Mutational analysis of a nanobody designed against a MarR-type protein

The starting design was a 116-residue nanobody (VHH), modelled with all three complementarity-determining regions (CDRs) against a helical surface of an HTH marR-type domain-containing protein from Oscillospiraceae. All structures and effects on binding were computed, and none was tested by experiment.

Target sequence: MTTIQEFNQIDGRISSLYHAAALKMGLSDSEFRILYTLAVNAPGYLQSALREATGMGRSTVNSALKKLEREGILTLSPGSGRHTCVSLTAQGHRLAERTVCRLIRLEDRIYAGWTAEEQALLLRLNRDFTEKLEAIVASL

Starting sequence: QVQLVESGGGLVQPRGSLRLSCAASGFTFHLYDMSWYRQAPGKEREMVSTISWYGNETNYSDSVKGRFTISRDNAKNTVYLHMNSLKPEDTAVYYCNAKSEFWSPWGQGTQVTVSS

Predicted complex (target, then binder):
Amino acid sequence: MTTIQEFNQIDGRISSLYHAAALKMGLSDSEFRILYTLAVNAPGYLQSALREATGMGRSTVNSALKKLEREGILTLSPGSGRHTCVSLTAQGHRLAERTVCRLIRLEDRIYAGWTAEEQALLLRLNRDFTEKLEAIVASL
Amino acid sequence: QVQLVESGGGLVQPRGSLRLSCAASGFTFHLYDMSWYRQAPGKEREMVSTISWYGNETNYSDSVKGRFTISRDNAKNTVYLHMNSLKPEDTAVYYCNAKSEFWSPWGQGTQVTVSS
């Protein structure tokens, strides 16, 4: 098995584990990704940035945001210019606290077990691969 | 790597003021309750003040209530302790701590000395 083949198996396993975590938390994958992204960022996060950060399609993001707004979890408000801002409500903060925030703190502990050099190498190699893969995909 | 670095300690006269800072890195600061503790020579480490991650609820030990103020700046990953009306009894090493149910990193401490 090649290095890239092993990496792809690991990546698939990680994706399955995050899906399992979302299920255990009572969240769809879309809800999980939105809540996770809002929890790690400042209030008033732009909807366009949320699409980019999560990698979700426009209609998928819009549907999940509308559902969460109807449930009282977040609000959509006008931002600067033509932008829409997404903010958690008090109810949304309580949901995030018992779900994604707990997971983020566990992830912090995992990374704290690695050296600063290991963390930097992980980021550098993944960033480089992503940039090159973007160029390849653009030329298909 | 995780770091909590306290600063702003020093020698001060009674009734003086100091501002302690604790700069955090290597973890998602704004999701943690933050605390100041202190330890005087020959005594056990004791809580001074806490500030919650959500709602910025604060608590103080009785010995510092009304004199000390805890605050945080999530944009700077920093928690502060503003100490006013200092007494010789406040002399201690002051430690910053981040709390969660899974792990709780500590700073190295900063010395505060209130001389007569």
């Amino acid at each position: 098995m090649t290095t890239i083949q092993e990496f792809n198996q690991i990546d698939g396993r990680i994706s399955s584990l995050y899906h399992a975590a979302a299920l255990k938390m009572g969240l769809s994958d879309s809800e999980f990704r939105i809540l996770y992204t809002l929890a790690v960022n400042a209030p008033g996060y732009l909807q366009s940035a949320l699409r980019e950060a999560t990698g979700m399609g426009r209609s998928t993001v819009n549907s999940a945001l509308k559902k969460l707004e109807r449930e009282g979890i977040l609000t959509l408000s006008p931002g600067s210019g033509r932008h829409t801002c997404v903010s958690l409500t008090a109810q949304g903060h309580r949901l995030a606290e018992r779900t994604v925030c707990r997971l983020i703190r566990l992830e912090d502990r995992i990374y704290a077990g690695w050296t600063a050099e290991e963390q930097a190498l992980l980021l550098r190699l993944n960033r480089d691969f992503t940039e090159k893969l973007e160029a390849i995909v653009a030329s298909l | 790597q995780v770091q909590l670095v306290e600063s702003g300690g020093g020698l001060v006269q009674p009734r003086g003021s100091l501002r302690l800072s604790c700069a955090a890195s290597g973890f998602t600061f704004h999701l943690y309750d933050m605390s100041w503790y202190r330890q005087a020579p020959g005594k056990e480490r004791e809580m001074v003040s806490t500030i919650s991650w959500y709602g910025n609820e604060t608590n103080y030990s009785d010995s510092v209530k009304g004199r000390f103020t805890i605050s945080r700046d999530n944009a700077k990953n920093t928690v502060y302790l503003h100490m006013n009306s200092l007494k010789p009894e406040d002399t201690a090493v002051y430690y910053c701590n981040a709390k969660s149910e899974f792990w709780s990193p500590w700073g190295q401490g900063t010395q505060v000395t209130v001389s007569s």

Residues were numbered sequentially along each chain, without an antibody scheme. In CDR1, binder T28 and Y32 hydrogen-bonded to target D108, while binder L31 lay against target C101 and I104. In CDR2, binder W53 and Y54 met target E97 and H93, respectively. In CDR3, binder E101 formed a salt bridge with target R102, and binder F102 and W103 covered the target helix from R102 to A112. Each design below mutated the binder in the parent sequence, meaning the best design up to that point.

1. F27Y, W53E and E101K, one mutation in each CDR, were notable for greatly impairing predicted binding. No reliable pose emerged. Glutamate beside target E97 and lysine beside target R102 may have replaced favourable contacts with repulsion, although the mutations were not tested separately.

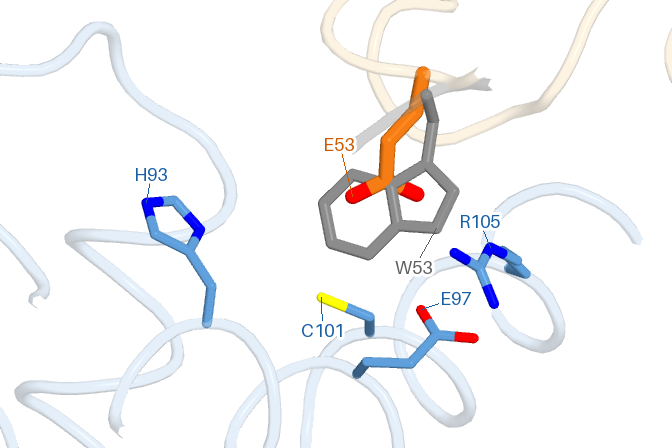
W53E laid onto the parent pose near target H93, E97, C101 and R105, with the old side chain gray, the new one orange and target residues blue. Throughout, dashed lines are the polar contacts of just the one model drawn; a bond that most other predictions lack is treated as absent in the text.

2. Following L31F, Y32Q and W53L, the nanobody was predicted to bind far more weakly and could not be placed with confidence. Phenylalanine may have crowded target C101 and I104, while leucine's side chain could not reproduce the hydrogen bond to target E97.

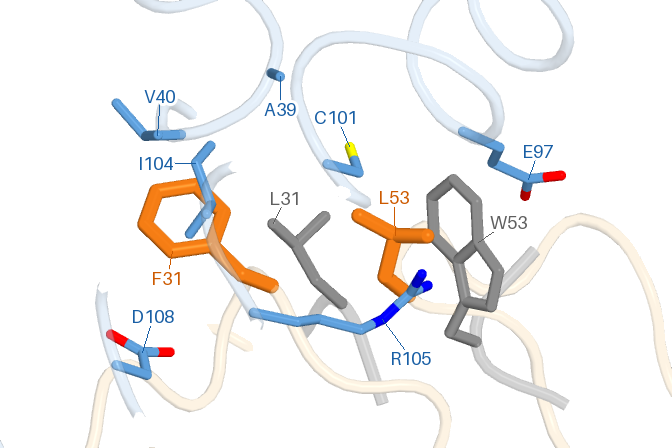
L31F and W53L with target E97, C101, I104 and R105.

3. What T28Y, L31F and Y32N produced was much weaker predicted binding, with no dependable pose. Enlarging two CDR1 side chains and shortening a third plausibly disturbed the loop's fit around target I104 and D108.

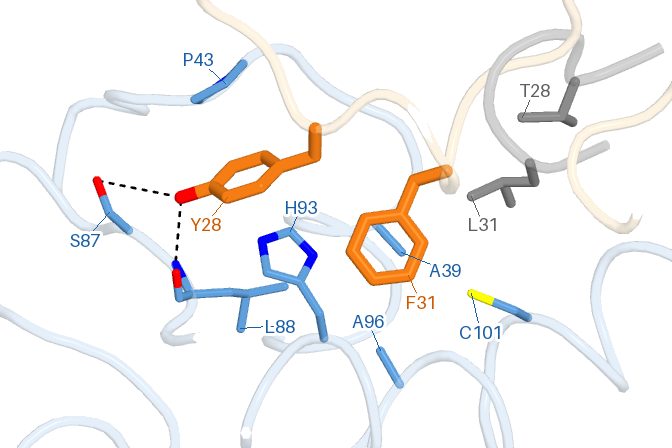
L31F and T28Y with target A39, H93, A96 and C101.

4. Against the target, the variant carrying Y54I and W103M performed far worse in the predictions than the parent sequence. It lacked the rings that had met target H93 and the patch of target D108, R109 and A112. Its pose was uncertain, and neither mutation could be blamed individually.

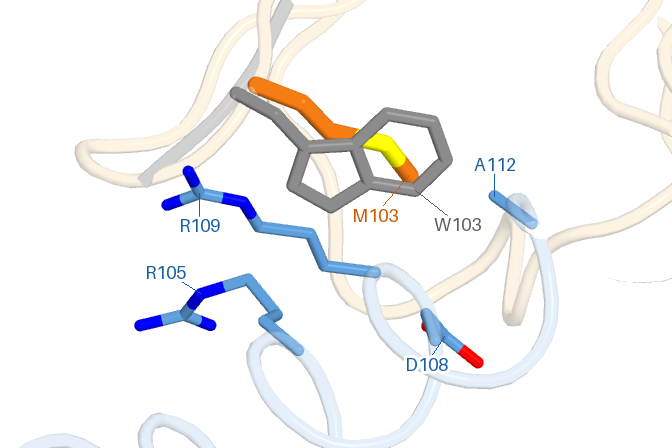
W103M with target R105, D108, R109 and A112.

5. Swapped into the parent sequence, T28V and S100T severely impaired predicted binding and left the pose unresolved. Valine lacked the hydroxyl through which binder T28 had bonded to target D108. This seemed the likelier cause, since binder S100 had only grazed target R105, but it was not isolated.

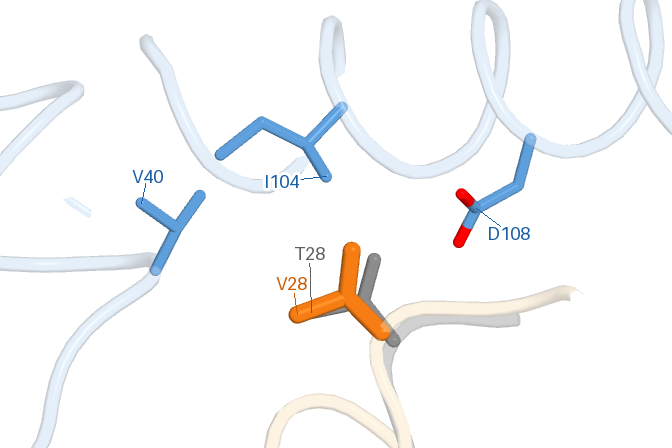
T28V with target V40, I104 and D108.

6. T28S with E101F merited attention because it sharply reduced predicted binding. Serine kept a hydroxyl but offered less packing surface to target I104, and phenylalanine could not form the salt bridge with target R102. Without a trustworthy pose, either explanation remained possible.

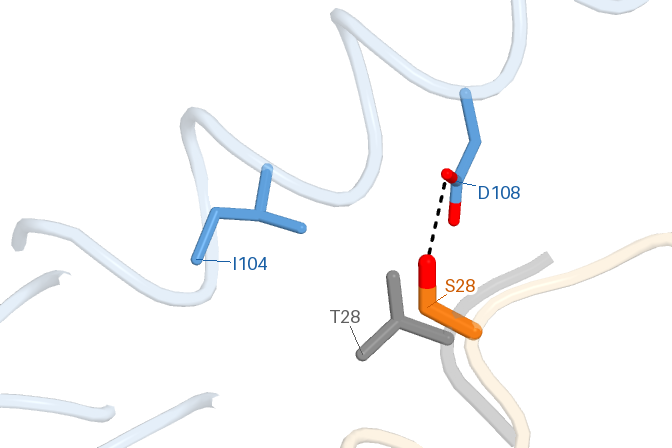
T28S with target I104 and D108.

7. Following W103H alone, the nanobody was expected to bind much more weakly, and no convincing pose was found. This CDR3 tryptophan had bonded to the backbone of target R105 and rested on target D108, R109 and A112. The smaller, more polar histidine probably covered the nonpolar parts of that patch poorly.

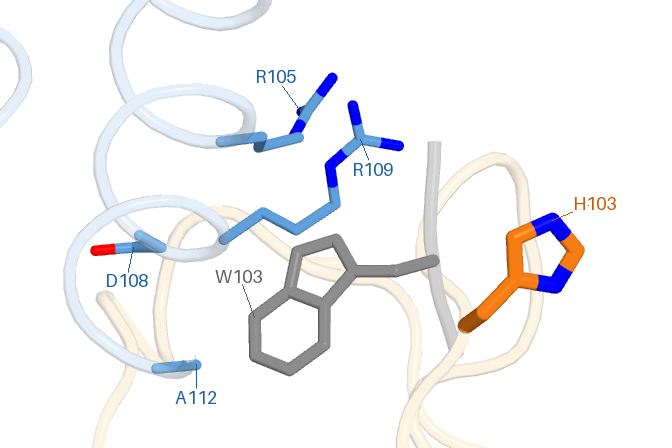
W103H laid onto the parent pose near target R105, D108, R109 and A112.

8. What H30N and F102G yielded was far weaker predicted binding, again without a reliable pose. Binder H30 had bonded to the backbone of target A39 and touched target V40, while binder F102 had covered target R102 and L106. Asparagine may have lacked the reach, and glycine may have cost both packing and loop rigidity.

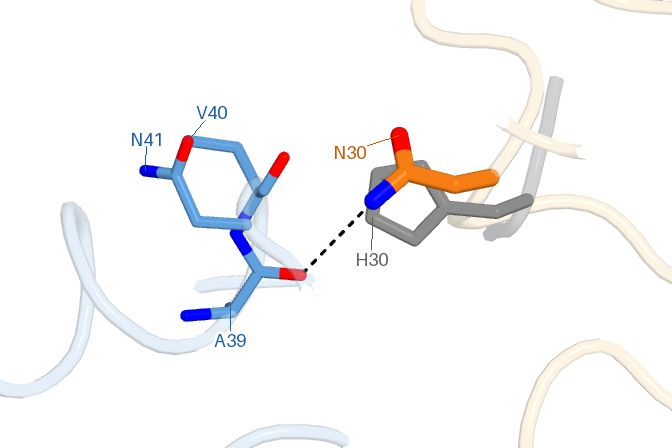
H30N with target A39, V40 and N41.

9. Against the target, the W53H variant was predicted to perform better than the parent sequence. Histidine gave up the tryptophan's packing against target E97 but kept a hydrogen bond to it, suggesting that a compact polar ring sufficed beside this carboxylate. Binder E101 also gained a salt bridge with target R105, which may have contributed. W53H was carried forward.

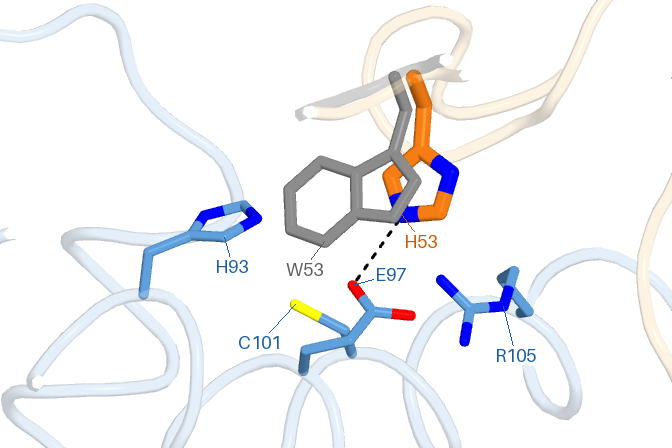
W53H with target H93, E97, C101 and R105.

10. Introduced into the new parent sequence, Y32E greatly impaired predicted binding and left no credible pose. The tyrosine had lain against target R105 and D108 and hydrogen-bonded to the latter. Glutamate offered neither ring nor hydroxyl, and its charge was probably repelled by that aspartate.

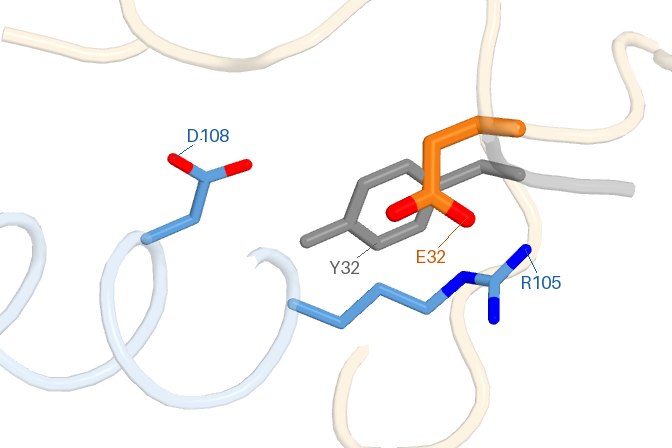
Y32E with target R105 and D108.

11. T28H with W103M merited attention because it improved predicted binding. Binder H28 preserved the hydrogen bonds to target D108 and extended its packing from target I104 to V40 and D108. Binder M103 still lay on target D108 and R109, though it lost target A112 and the bond to the target R105 backbone. Binder S100 and F102 gained packing against target R105 and R109, respectively. The contributions could not be separated, and both mutations were carried forward.

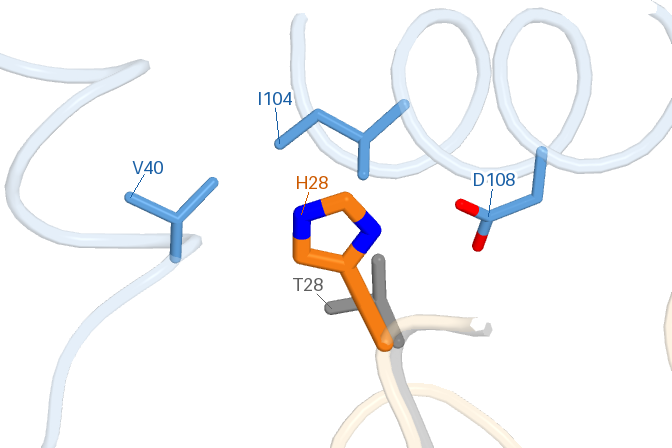
T28H with target V40, I104 and D108.

12. Following Y54Q, the nanobody was predicted to bind far more weakly. Tyrosine had rested against target H93, whereas glutamine made no persistent contact, suggesting that this site favoured a ring. A new backbone hydrogen bond from binder Q1 to target Q119 did not compensate.

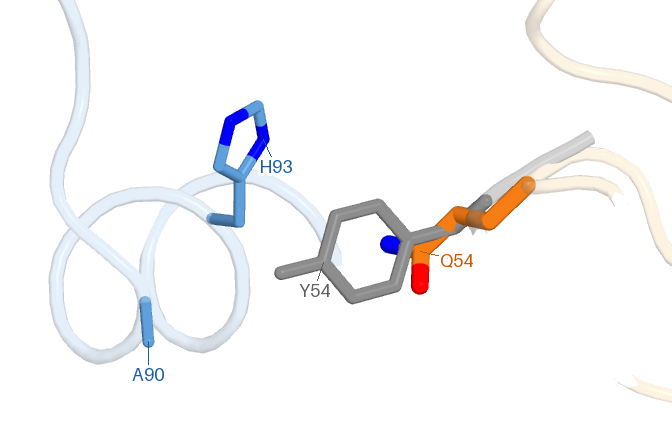
Y54Q with target A90 and H93.

13. What F27K produced was much weaker predicted binding, with no dependable pose. Although the phenylalanine had touched the acidic target D108, a positive charge was no substitute. The ring may also have supported the shape of CDR1.

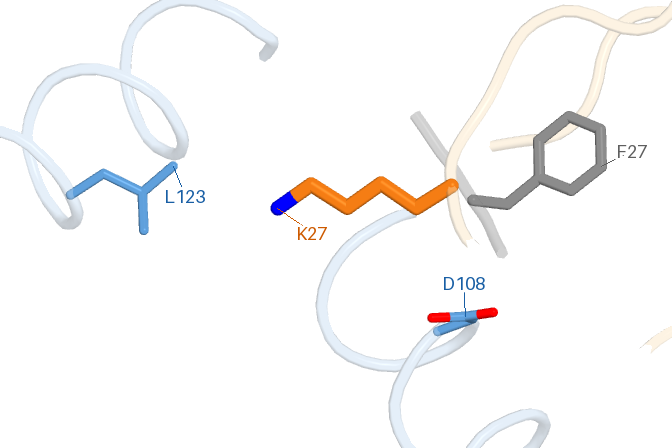
F27K with target D108 and L123.

14. Against the target, the variant carrying S100Y and M103E was predicted to perform worse than the parent sequence. Binder Y100 still met target R105, but binder E103 lost its hold on target D108 and R109, perhaps repelled by the aspartate. Neighbouring contacts shifted: binder F102 left target R102 and R105 and gained D108, while binder V2 left target A112.

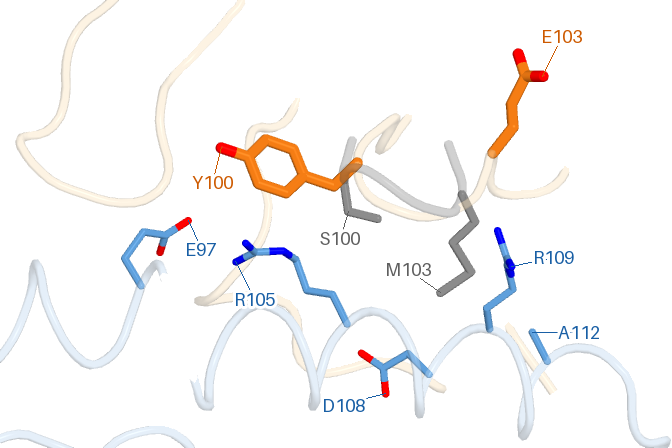
S100Y and M103E with target R105, D108, R109 and A112.

15. Swapped into the parent sequence, S100R and E101D severely impaired predicted binding. Arginine made no lasting contact, possibly repelled by target R105. The shorter aspartate lost the salt bridge to that residue and only brushed target R109. Binder Y54 also parted from target H93, suggesting a disturbance beyond CDR3.

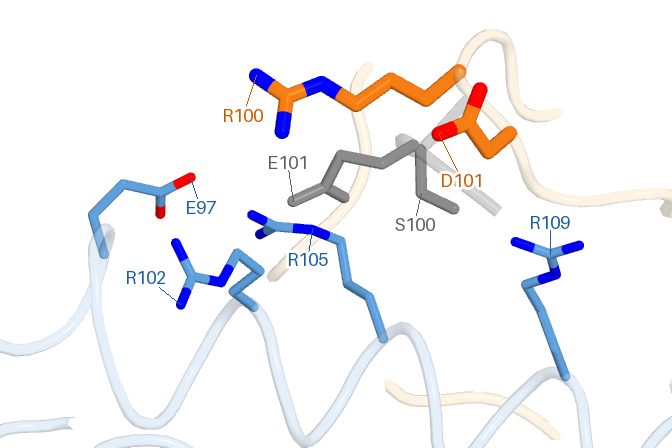
E101D and S100R with target E97, R102, R105 and R109.

16. L31A was notable for greatly weakening predicted binding. Alanine retained contact with target C101 and I104 and the backbone hydrogen bond to target R105, but no longer packed against that arginine. Binder H30 moved its hydrogen bond from the backbone of target A39 to V40, and binder M103 left target R109. Leucine's bulk therefore appeared to help seat the surrounding interface.

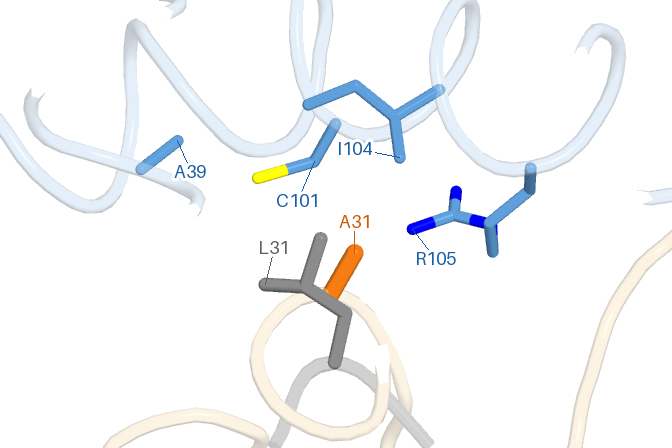
L31A with target A39, C101, I104 and R105.

17. Following Y54F and M103V, the nanobody was expected to bind much more weakly. Binder F54 only skimmed target H93, and the short, branched valine lost the methionine's contacts with target D108 and R109. Binder V2, S100 and F102 also lost packing. This design alone could not distinguish the two mutations' effects.

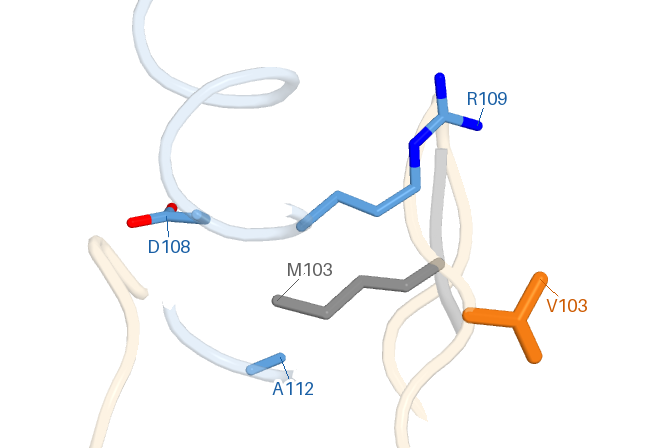
M103V with target D108, R109 and A112.

18. What Y54F, G55D and N56G produced was tighter predicted binding. Binder F54 lay against target R94 and E97 as well as H93. Positions 55 and 56 made no sustained target contact before or after, so any contribution from them probably came through the shape of CDR2. The contrast with design 17 suggested that phenylalanine needed these neighbours, the retained binder M103, or both. All three mutations were kept.

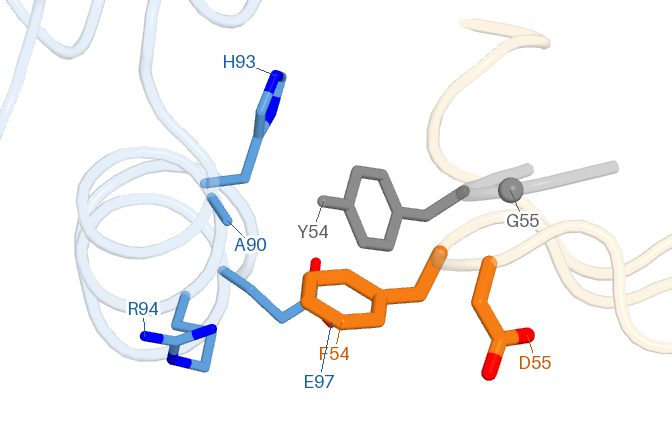
Y54F and G55D with target A90, H93, R94 and E97.

Design 18 was the best overall, combining T28H, W53H, Y54F, G55D, N56G and W103M. Its interface was modelled with confidence, and its predicted binding was far better than that of the starting design.

Final sequence: QVQLVESGGGLVQPRGSLRLSCAASGFHFHLYDMSWYRQAPGKEREMVSTISHFDGETNYSDSVKGRFTISRDNAKNTVYLHMNSLKPEDTAVYYCNAKSEFMSPWGQGTQVTVSS

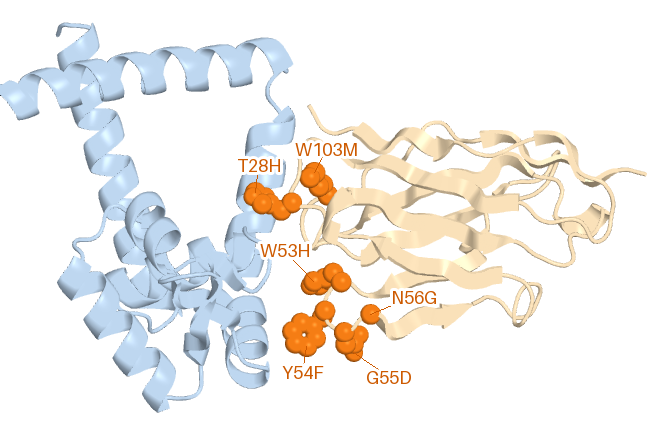
The final complex, with the target pale blue, the binder pale orange and side chains that differ from the start shown as orange spheres.

Taken together, the predictions favoured a binder whose CDR1 combined hydrogen bonds to target D108 with close packing around target C101, I104 and R105. This meant rings at binder positions 27 and 32, histidine at 28 and a leucine-sized hydrophobic side chain at 31. In CDR2, they favoured a compact hydrogen-bonding residue at 53 facing target E97, and an aromatic residue at 54 against target H93. In CDR3, the preferred arrangement had a small serine at 100, a glutamate at 101 reaching target R105, phenylalanine at 102 over target L106 and a long, nonpolar side chain at 103.

Single mutations argued against lysine at binder position 27, alanine at 31, glutamate at 32, glutamine at 54 and histidine at 103. Combined mutations argued, less conclusively, against phenylalanine at 31, valine at 103 and like charges opposite target E97, D108 or the nearby arginines. W103M and Y54F each appeared in both an improved and a much poorer design, so the predictions favoured them only in the right sequence context.